An exposed β-strand offers backbone hydrogen bonds to a partner that can lie alongside it, but that partner must also accommodate the surrounding side chains. At this site on glutathione peroxidase from Variovorax, leucines and a phenylalanine lay among lysines and arginines, so a binder had to cover hydrophobic surface while leaving charged groups solvated or paired. The binder examined here was a 73-residue minibinder.

Target sequence: MTEETTRPPLPDHLSTDARSPHHVAAVFEFPIGIRFNGKERLDVEEYCISEGWIKVPAGKAVDRKGYPLLLKLKGTVEAYYR

Starting binder sequence: SNKNRKVSVGGRKLTPRMRRLIREILAIIEEADVEVEIEIEPSPDASDEAEEMALEELKRIIEEIAREARKKQ

Computed backbone of the complex, before any changes:
Amino acid sequence: MTEETTRPPLPDHLSTDARSPHHVAAVFEFPIGIRFNGKERLDVEEYCISEGWIKVPAGKAVDRKGYPLLLKLKGTVEAYYR
Amino acid sequence: SNKNRKVSVGGRKLTPRMRRLIREILAIIEEADVEVEIEIEPSPDASDEAEEMALEELKRIIEEIAREARKKQ
């Protein structure tokens, strides 16, 4: 018995970072699109629809541990399967 | 405008270049009369150089927003 035949609903808060409590591995089996203020962005590392923000890498800037520095952009967020 | 917050993270002192970049970003926002809400995530593990790179990227994003605002006028 498997859950692979249906795509789980996308959560309100989702992170691509496997260390995050907001990481939901099952949704990443399918291509995910994010629209921010009506325009699709391909660089979204984390979003929250109810709070209205996305986090994107600040270019190639990384901290001393190699993790990207992030910019938090506030606005209208839509998430969908492509 | 108080929509774009001052960038001082985790008690970190700002380099002269960081201060210049912040002033440039604020000037673009004011001159283009754009409404923008961006917050930089605190990063106590970042070097000064990484923070400066992040501010350069923020400047590019703000410049793009300002350019898009002009196209709609």

All structures, and every gain, loss or lack of change in binding, were computed rather than measured. In the starting model, Glu37, Glu39 and Glu41, along and just beyond the binder's second strand, formed backbone hydrogen bonds with target Lys74, Lys72 and Leu70. The following binder loop met target residues 63 to 65, and the second helix ran back across the site toward target Lys39. Each mutant was made from, and compared with, the best design then available, termed the template.

Under the paired substitutions alanine 50 to methionine and alanine 54 to phenylalanine, predicted binding was far worse. Both alanines lay on the second helix, in glancing contact with target Ala61 and Leu69. The mutant could not be placed reliably on the target. Crowding by the larger side chains was a plausible cause, although neither could be blamed individually, and the starting design remained the template.

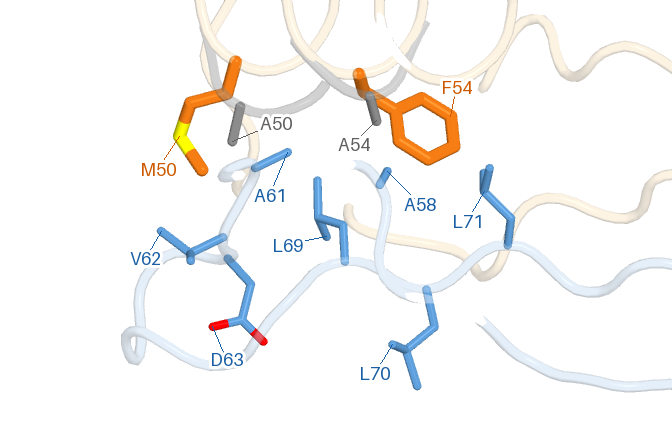
Alanine 50 to methionine and alanine 54 to phenylalanine near target Ala61, Val62, Leu69 and Leu71, with old side chains gray, new ones orange and target residues blue. The close-ups each come from a single predicted structure, whose polar contacts are dashed; the description keeps to bonds found in a majority of the models.

The next mutant combined isoleucine 40 to valine with glutamate 41 to leucine, which improved modelled binding. Val40 kept the isoleucine's contact with target Leu71. Leu41 gave up a salt bridge to target Lys55 but still rested against Lys55 and Leu70, preserved the backbone hydrogen bond and newly reached Lys72, perhaps because leucine suited the aliphatic stems of these lysines. Elsewhere, binder Glu37 gained a salt bridge to target Lys74, and binder Ala50 settled against Leu69. Both substitutions were carried forward, their separate contributions unresolved.

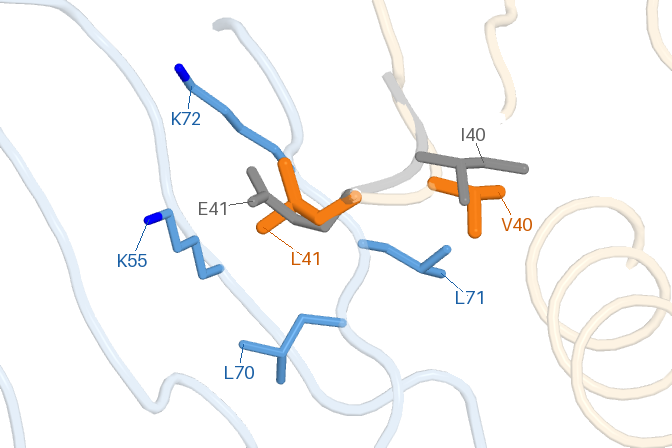
Isoleucine 40 to valine and glutamate 41 to leucine, with target Lys55, Leu70, Leu71 and Lys72.

Compared with this template, glutamate 68 to alanine was computed to be about equivalent. Shortening this helix residue removed a salt bridge to target Lys39 and left no persistent contact. Exposed ion pairs often contribute little because water competes for both charges, which may have applied here. The template was kept.

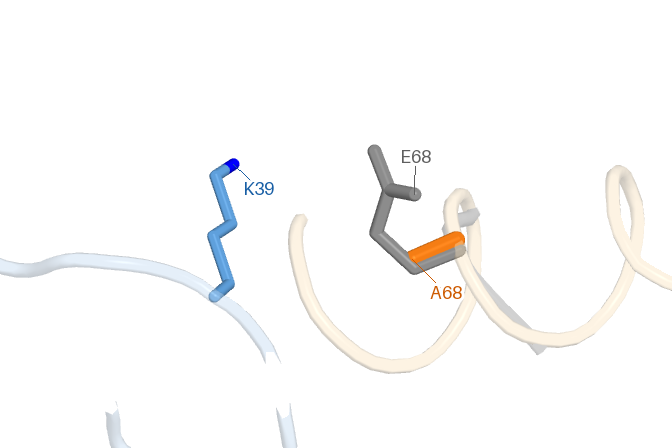
Glutamate 68 to alanine, with target Lys39.

For the binder carrying glutamate 51 to phenylalanine, predicted association was on par with the template. The glutamate had leaned from the helix onto target Leu69, whereas the ring only grazed it, suggesting that little of the added hydrophobic surface was used. Binder Ala46 gained a contact with target Asp63, but the substitution was not retained.

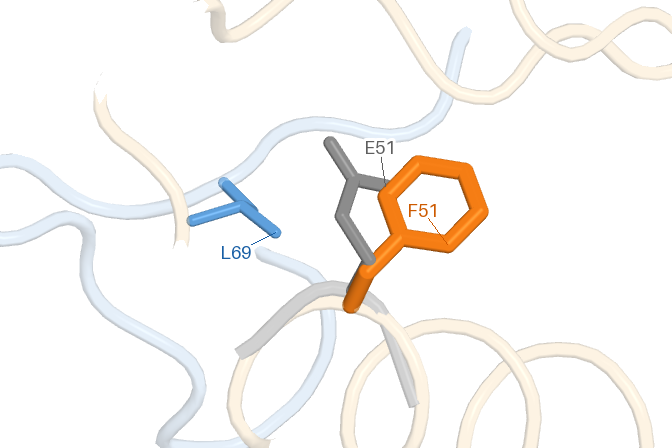
Glutamate 51 to phenylalanine, with target Leu69.

With isoleucine 38 to valine, the binder was predicted to bind more tightly. Either residue lay against target Leu73, so the contacts did not explain the gain. Valine retains the β-branching that favors a strand and is shorter by a carbon, which may have eased the fit between the paired strands. Val38 entered the template.

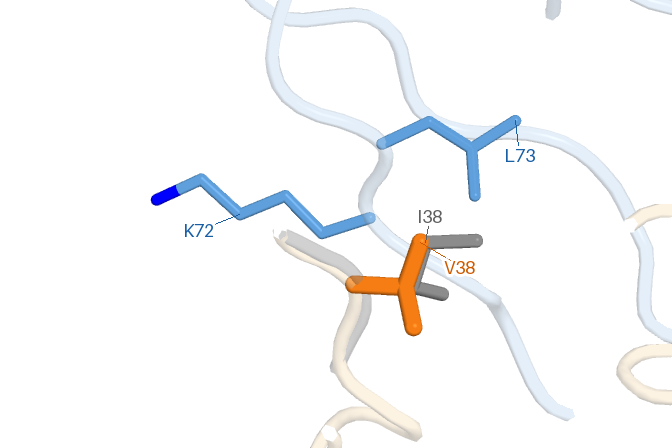
Isoleucine 38 to valine, beside target Lys72 and Leu73.

Under the substitution lysine 72 to arginine, computed binding was essentially unaffected. This binder position lay at the end of the second helix, where neither side chain engaged the target consistently, and the exchange conserved the positive charge. The lysine stayed.

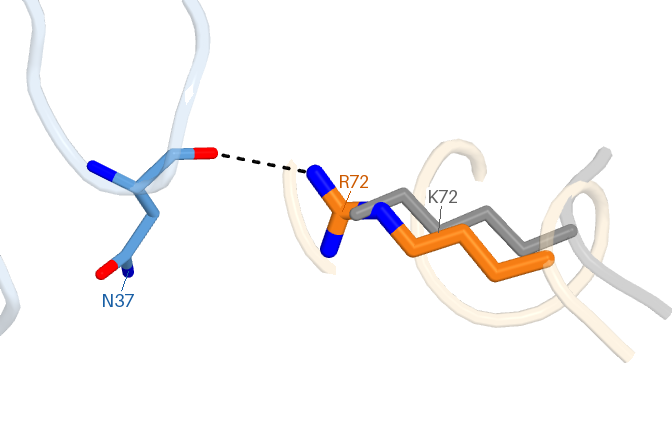
Binder lysine 72 to arginine, with target Asn37.

Another mutant paired serine 43 to tryptophan with alanine 50 to phenylalanine, which greatly worsened predicted binding. In the binder loop, Ser43 had only brushed target Asp63 and Leu69, while Trp43 pressed on these and on Ala61 and Val62. Binder residue 50 exchanged target Leu69 for Val62. Although binder Val36 and Glu68 also gained contacts, Asp45 lost its backbone pairing with target Arg64 and its contact with Asp63. One or both rings may therefore have pried the loops apart, and the pair was discarded.

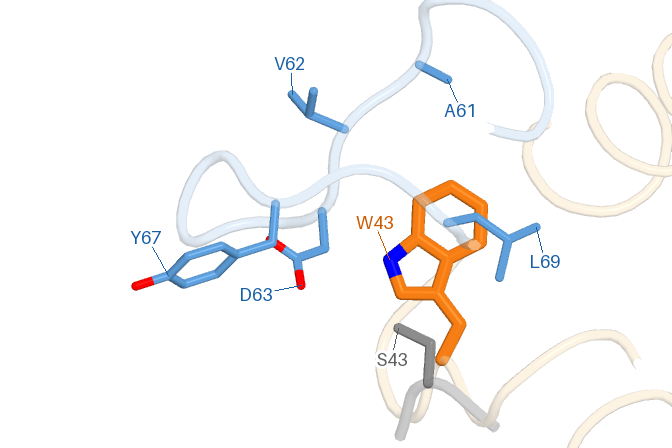
Serine 43 to tryptophan, among target Ala61, Val62, Asp63, Tyr67 and Leu69.

Relative to the template, valine 40 to tryptophan was computed to be far worse. The valine had rested on target Leu71, but the indole found no lasting partner. Neighboring binder Leu41 lost its backbone hydrogen bond to target Leu70 and its contacts with Lys55 and Lys72, suggesting that the bulk lifted this end of the strand. New contacts from binder Glu39 to target Lys72 and from binder Glu64 to target Arg41 did not compensate, and Val40 was kept.

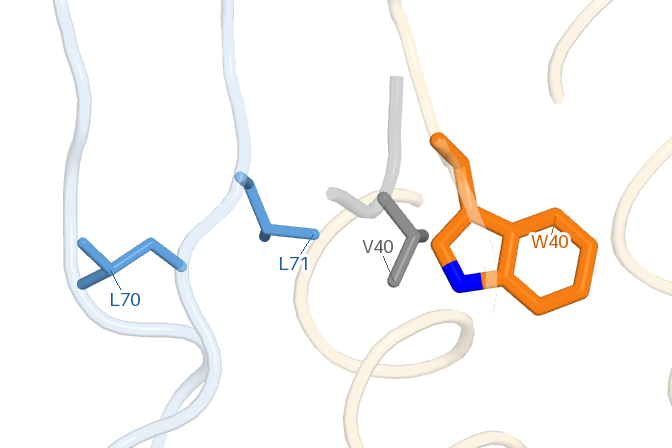
Valine 40 to tryptophan, with target Leu70 and Leu71.

For the binder carrying proline 44 to alanine, modelled association roughly matched that of the template. A marginal contact between this loop residue and target Arg64 disappeared, while binder Glu64 gained a salt bridge to target Arg41. The loop apparently did not depend on proline's rigidity, and the template was unchanged.

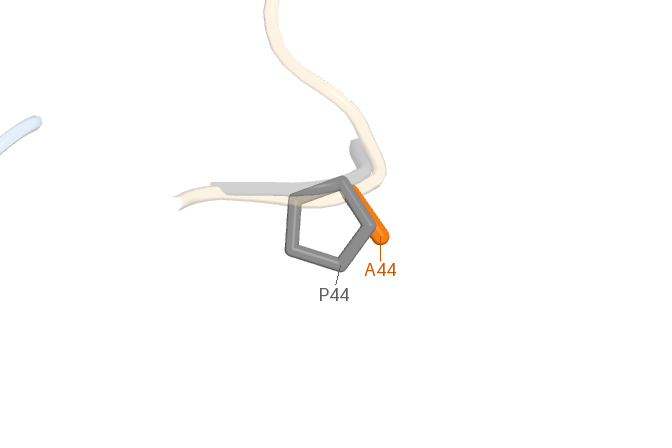
Proline 44 to alanine, with no target residue near enough to be drawn.

With glutamate 68 to glutamine, the binder was expected to bind about as tightly as before. The neutral amide replaced the salt bridge to target Lys39 with a faint contact. Like the earlier alanine, it implied that this charge was dispensable, and it was not adopted.

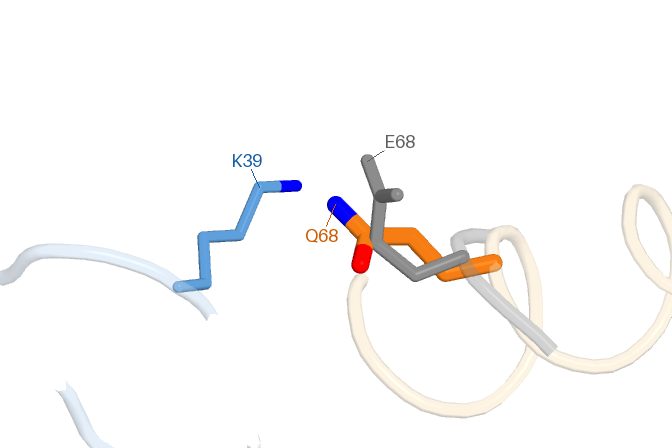
Glutamate 68 to glutamine, with target Lys39.

Under the substitution glutamate 37 to serine, predicted binding was little changed. Serine no longer lay along target Lys74 but preserved the backbone hydrogen bond to it, so strand pairing here seemed not to require a long side chain. Glu37 remained.

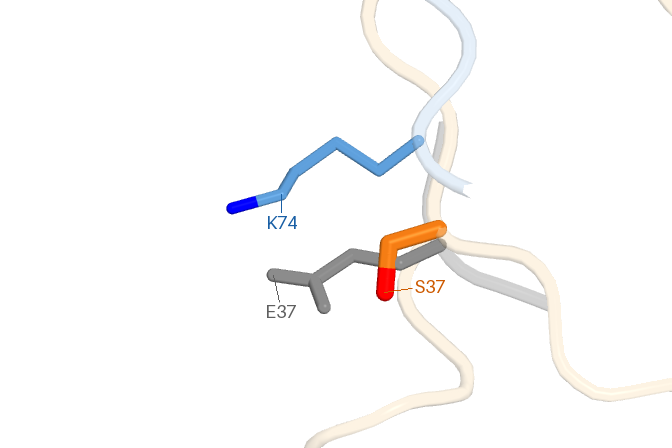
Glutamate 37 to serine, opposite target Lys74.

A further mutant carried glutamate 51 to isoleucine, which improved computed binding. Both residues contacted target Leu69, but isoleucine offered a wholly nonpolar surface without holding a carboxylate near the leucine. Since phenylalanine had brought no benefit here, shape probably mattered alongside hydrophobicity. Ile51 was carried forward.

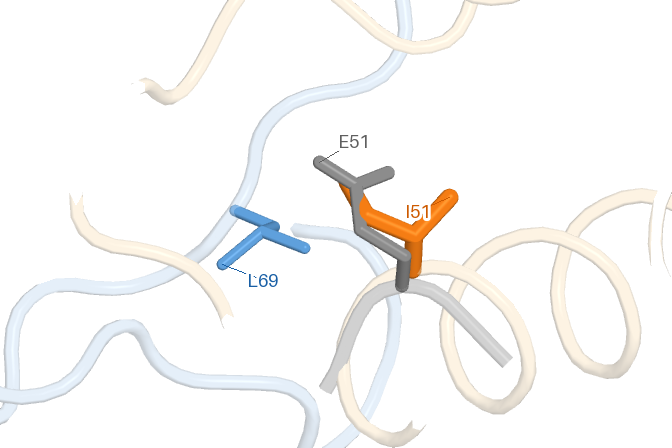
Glutamate 51 to isoleucine, with target Leu69.

Against the updated template, methionine 53 to aspartate together with alanine 54 to tyrosine was predicted to be far worse. Met53 had covered target Lys60 and Ala61, and Ala54 had sat against Leu69, but the mutant yielded no dependable arrangement of the complex. As in the first mutant, an aromatic residue at position 54 may have obstructed the helix, although the new charge at 53 could also have contributed. Neither was kept.

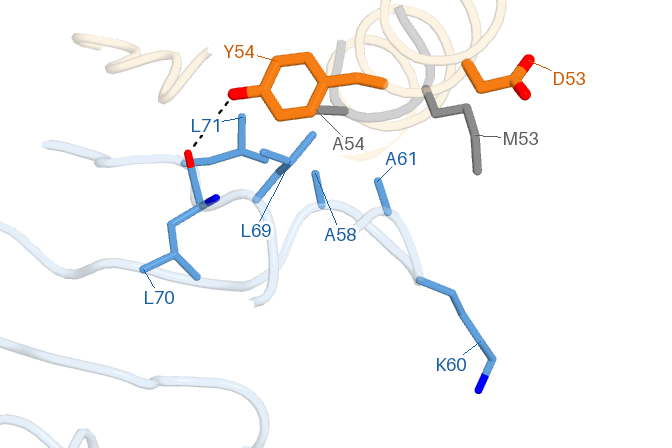
Methionine 53 to aspartate and alanine 54 to tyrosine, near target Lys60, Ala61, Leu69 and Leu71.

For the binder carrying leucine 58 to alanine, predicted association was favored over that of the template. The smaller helix residue still touched target Leu71, and binder Val36 gained a contact with target Phe36. Removing bulk may have let the helix and strand settle more closely onto the target, with alanine's high helical propensity preserving the fold. This mutant became the template.

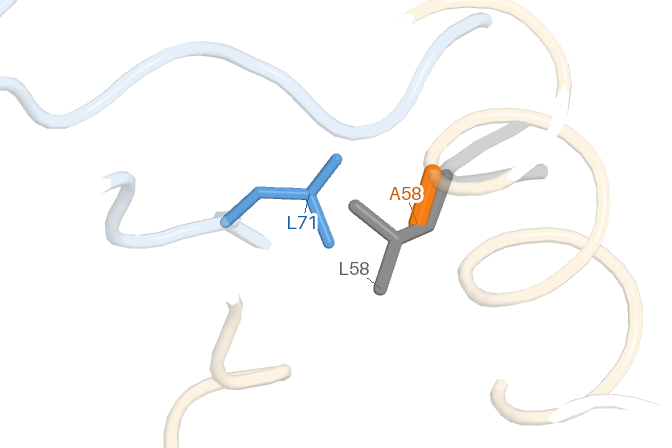
Binder leucine 58 to alanine, with target Leu71.

With glutamate 39 to leucine and aspartate 45 to lysine, the modelled binder appeared to bind about as tightly. Leu39 maintained the backbone hydrogen bond to target Lys72. Lys45 stayed bonded to target Arg64 and relieved the proximity of like charges at target Asp63, but forfeited the salt bridge to Lys65. Binder Glu35 also gained a hydrogen bond to target Asn37. These effects may have cancelled, and the pair was set aside.

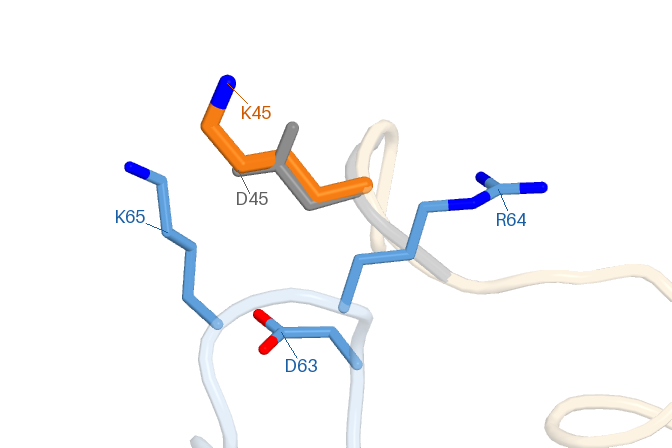
Aspartate 45 to lysine, with target Asp63, Arg64 and Lys65.

Under the substitution methionine 53 to tryptophan, computed binding stayed much the same. Methionine had rested on target Ala61, whereas tryptophan only skimmed it. The position was probably open enough for a large ring to turn toward solvent. Met53 was retained.

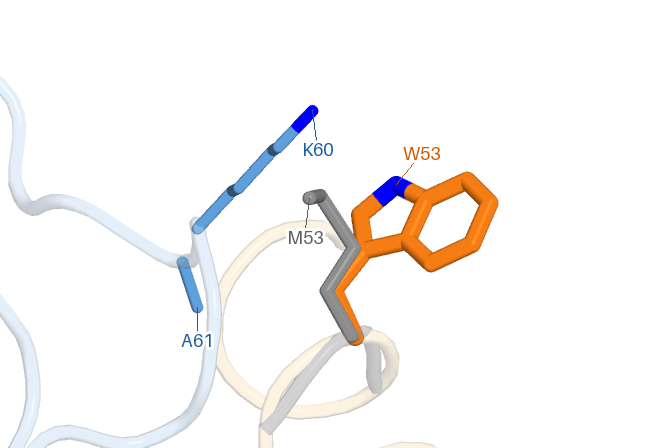
Methionine 53 to tryptophan, beside target Lys60 and Ala61.

Another mutant joined glutamate 64 to tryptophan with isoleucine 65 to tryptophan, which worsened predicted binding. Trp64 lay against target Lys39 but could not reproduce the glutamate's salt bridges to Lys39 and Arg41. Trp65 kept contact with target Phe36 and extended to Leu73. Nearby on the helix, binder Ile61 parted from target Arg41, and binder Glu68 from Lys39. Lost charge pairing, added bulk or both could have been responsible, and the template stood.

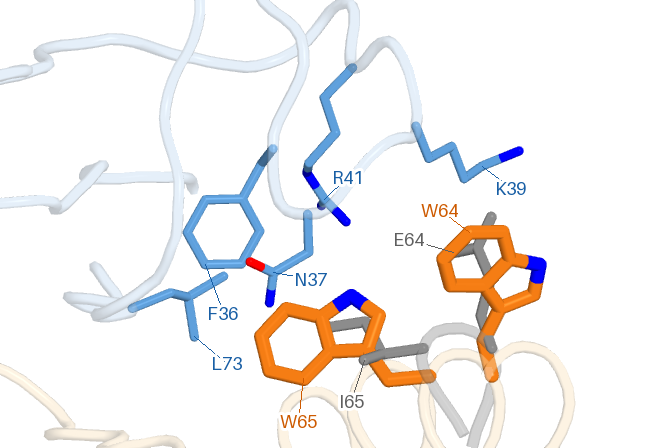
Glutamate 64 to tryptophan and isoleucine 65 to tryptophan, near target Phe36, Lys39, Arg41 and Leu73.

Compared with the template, isoleucine 65 to valine was computed to be roughly equivalent. The shorter side chain still reached target Phe36, suggesting that either branched aliphatic residue sufficed. Ile65 was kept.

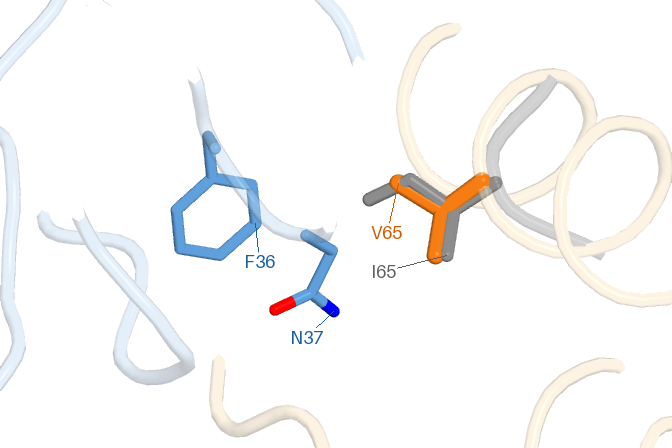
Isoleucine 65 to valine, with target Phe36 and Asn37.

The best design overall thus combined isoleucine 38 to valine, isoleucine 40 to valine, glutamate 41 to leucine, glutamate 51 to isoleucine and leucine 58 to alanine. Its interface was modelled with confidence, and its predicted binding was far better than that of the starting design.

Final binder sequence: SNKNRKVSVGGRKLTPRMRRLIREILAIIEEADVEVEVEVLPSPDASDEAIEMALEEAKRIIEEIAREARKKQ

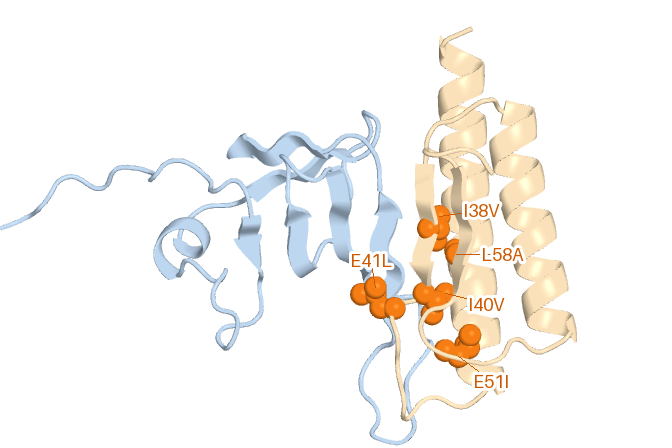
The final complex, with the target pale blue, the binder pale orange and side chains differing from the start shown as orange spheres.

Taken together, the predictions favored a binder that paired its backbone at positions 37, 39 and 41 with the target strand and covered the target's leucines with compact aliphatic residues. The preferred set was valine at 38 against Leu73, valine at 40 and alanine at 58 against Leu71, isoleucine at 51 against Leu69, and leucine at 41 among Leu70 and the lysine stems. Around this core, the best model kept the backbone of residue 45 bonded to target Arg64, a branched residue at 65 on target Phe36, and Glu64 paired with target Lys39 and Arg41. The substitutions tried at binder positions 37, 44, 68 and 72 made little difference.

The predictions chiefly disfavored bulk where the chains approached closely. This was clearest for tryptophan at 40, while large residues at 43, 50, 54, 64 and 65 were implicated only through double mutants. Additional contacts brought no predicted advantage when they came at the expense of backbone pairing with the target's strand or loop.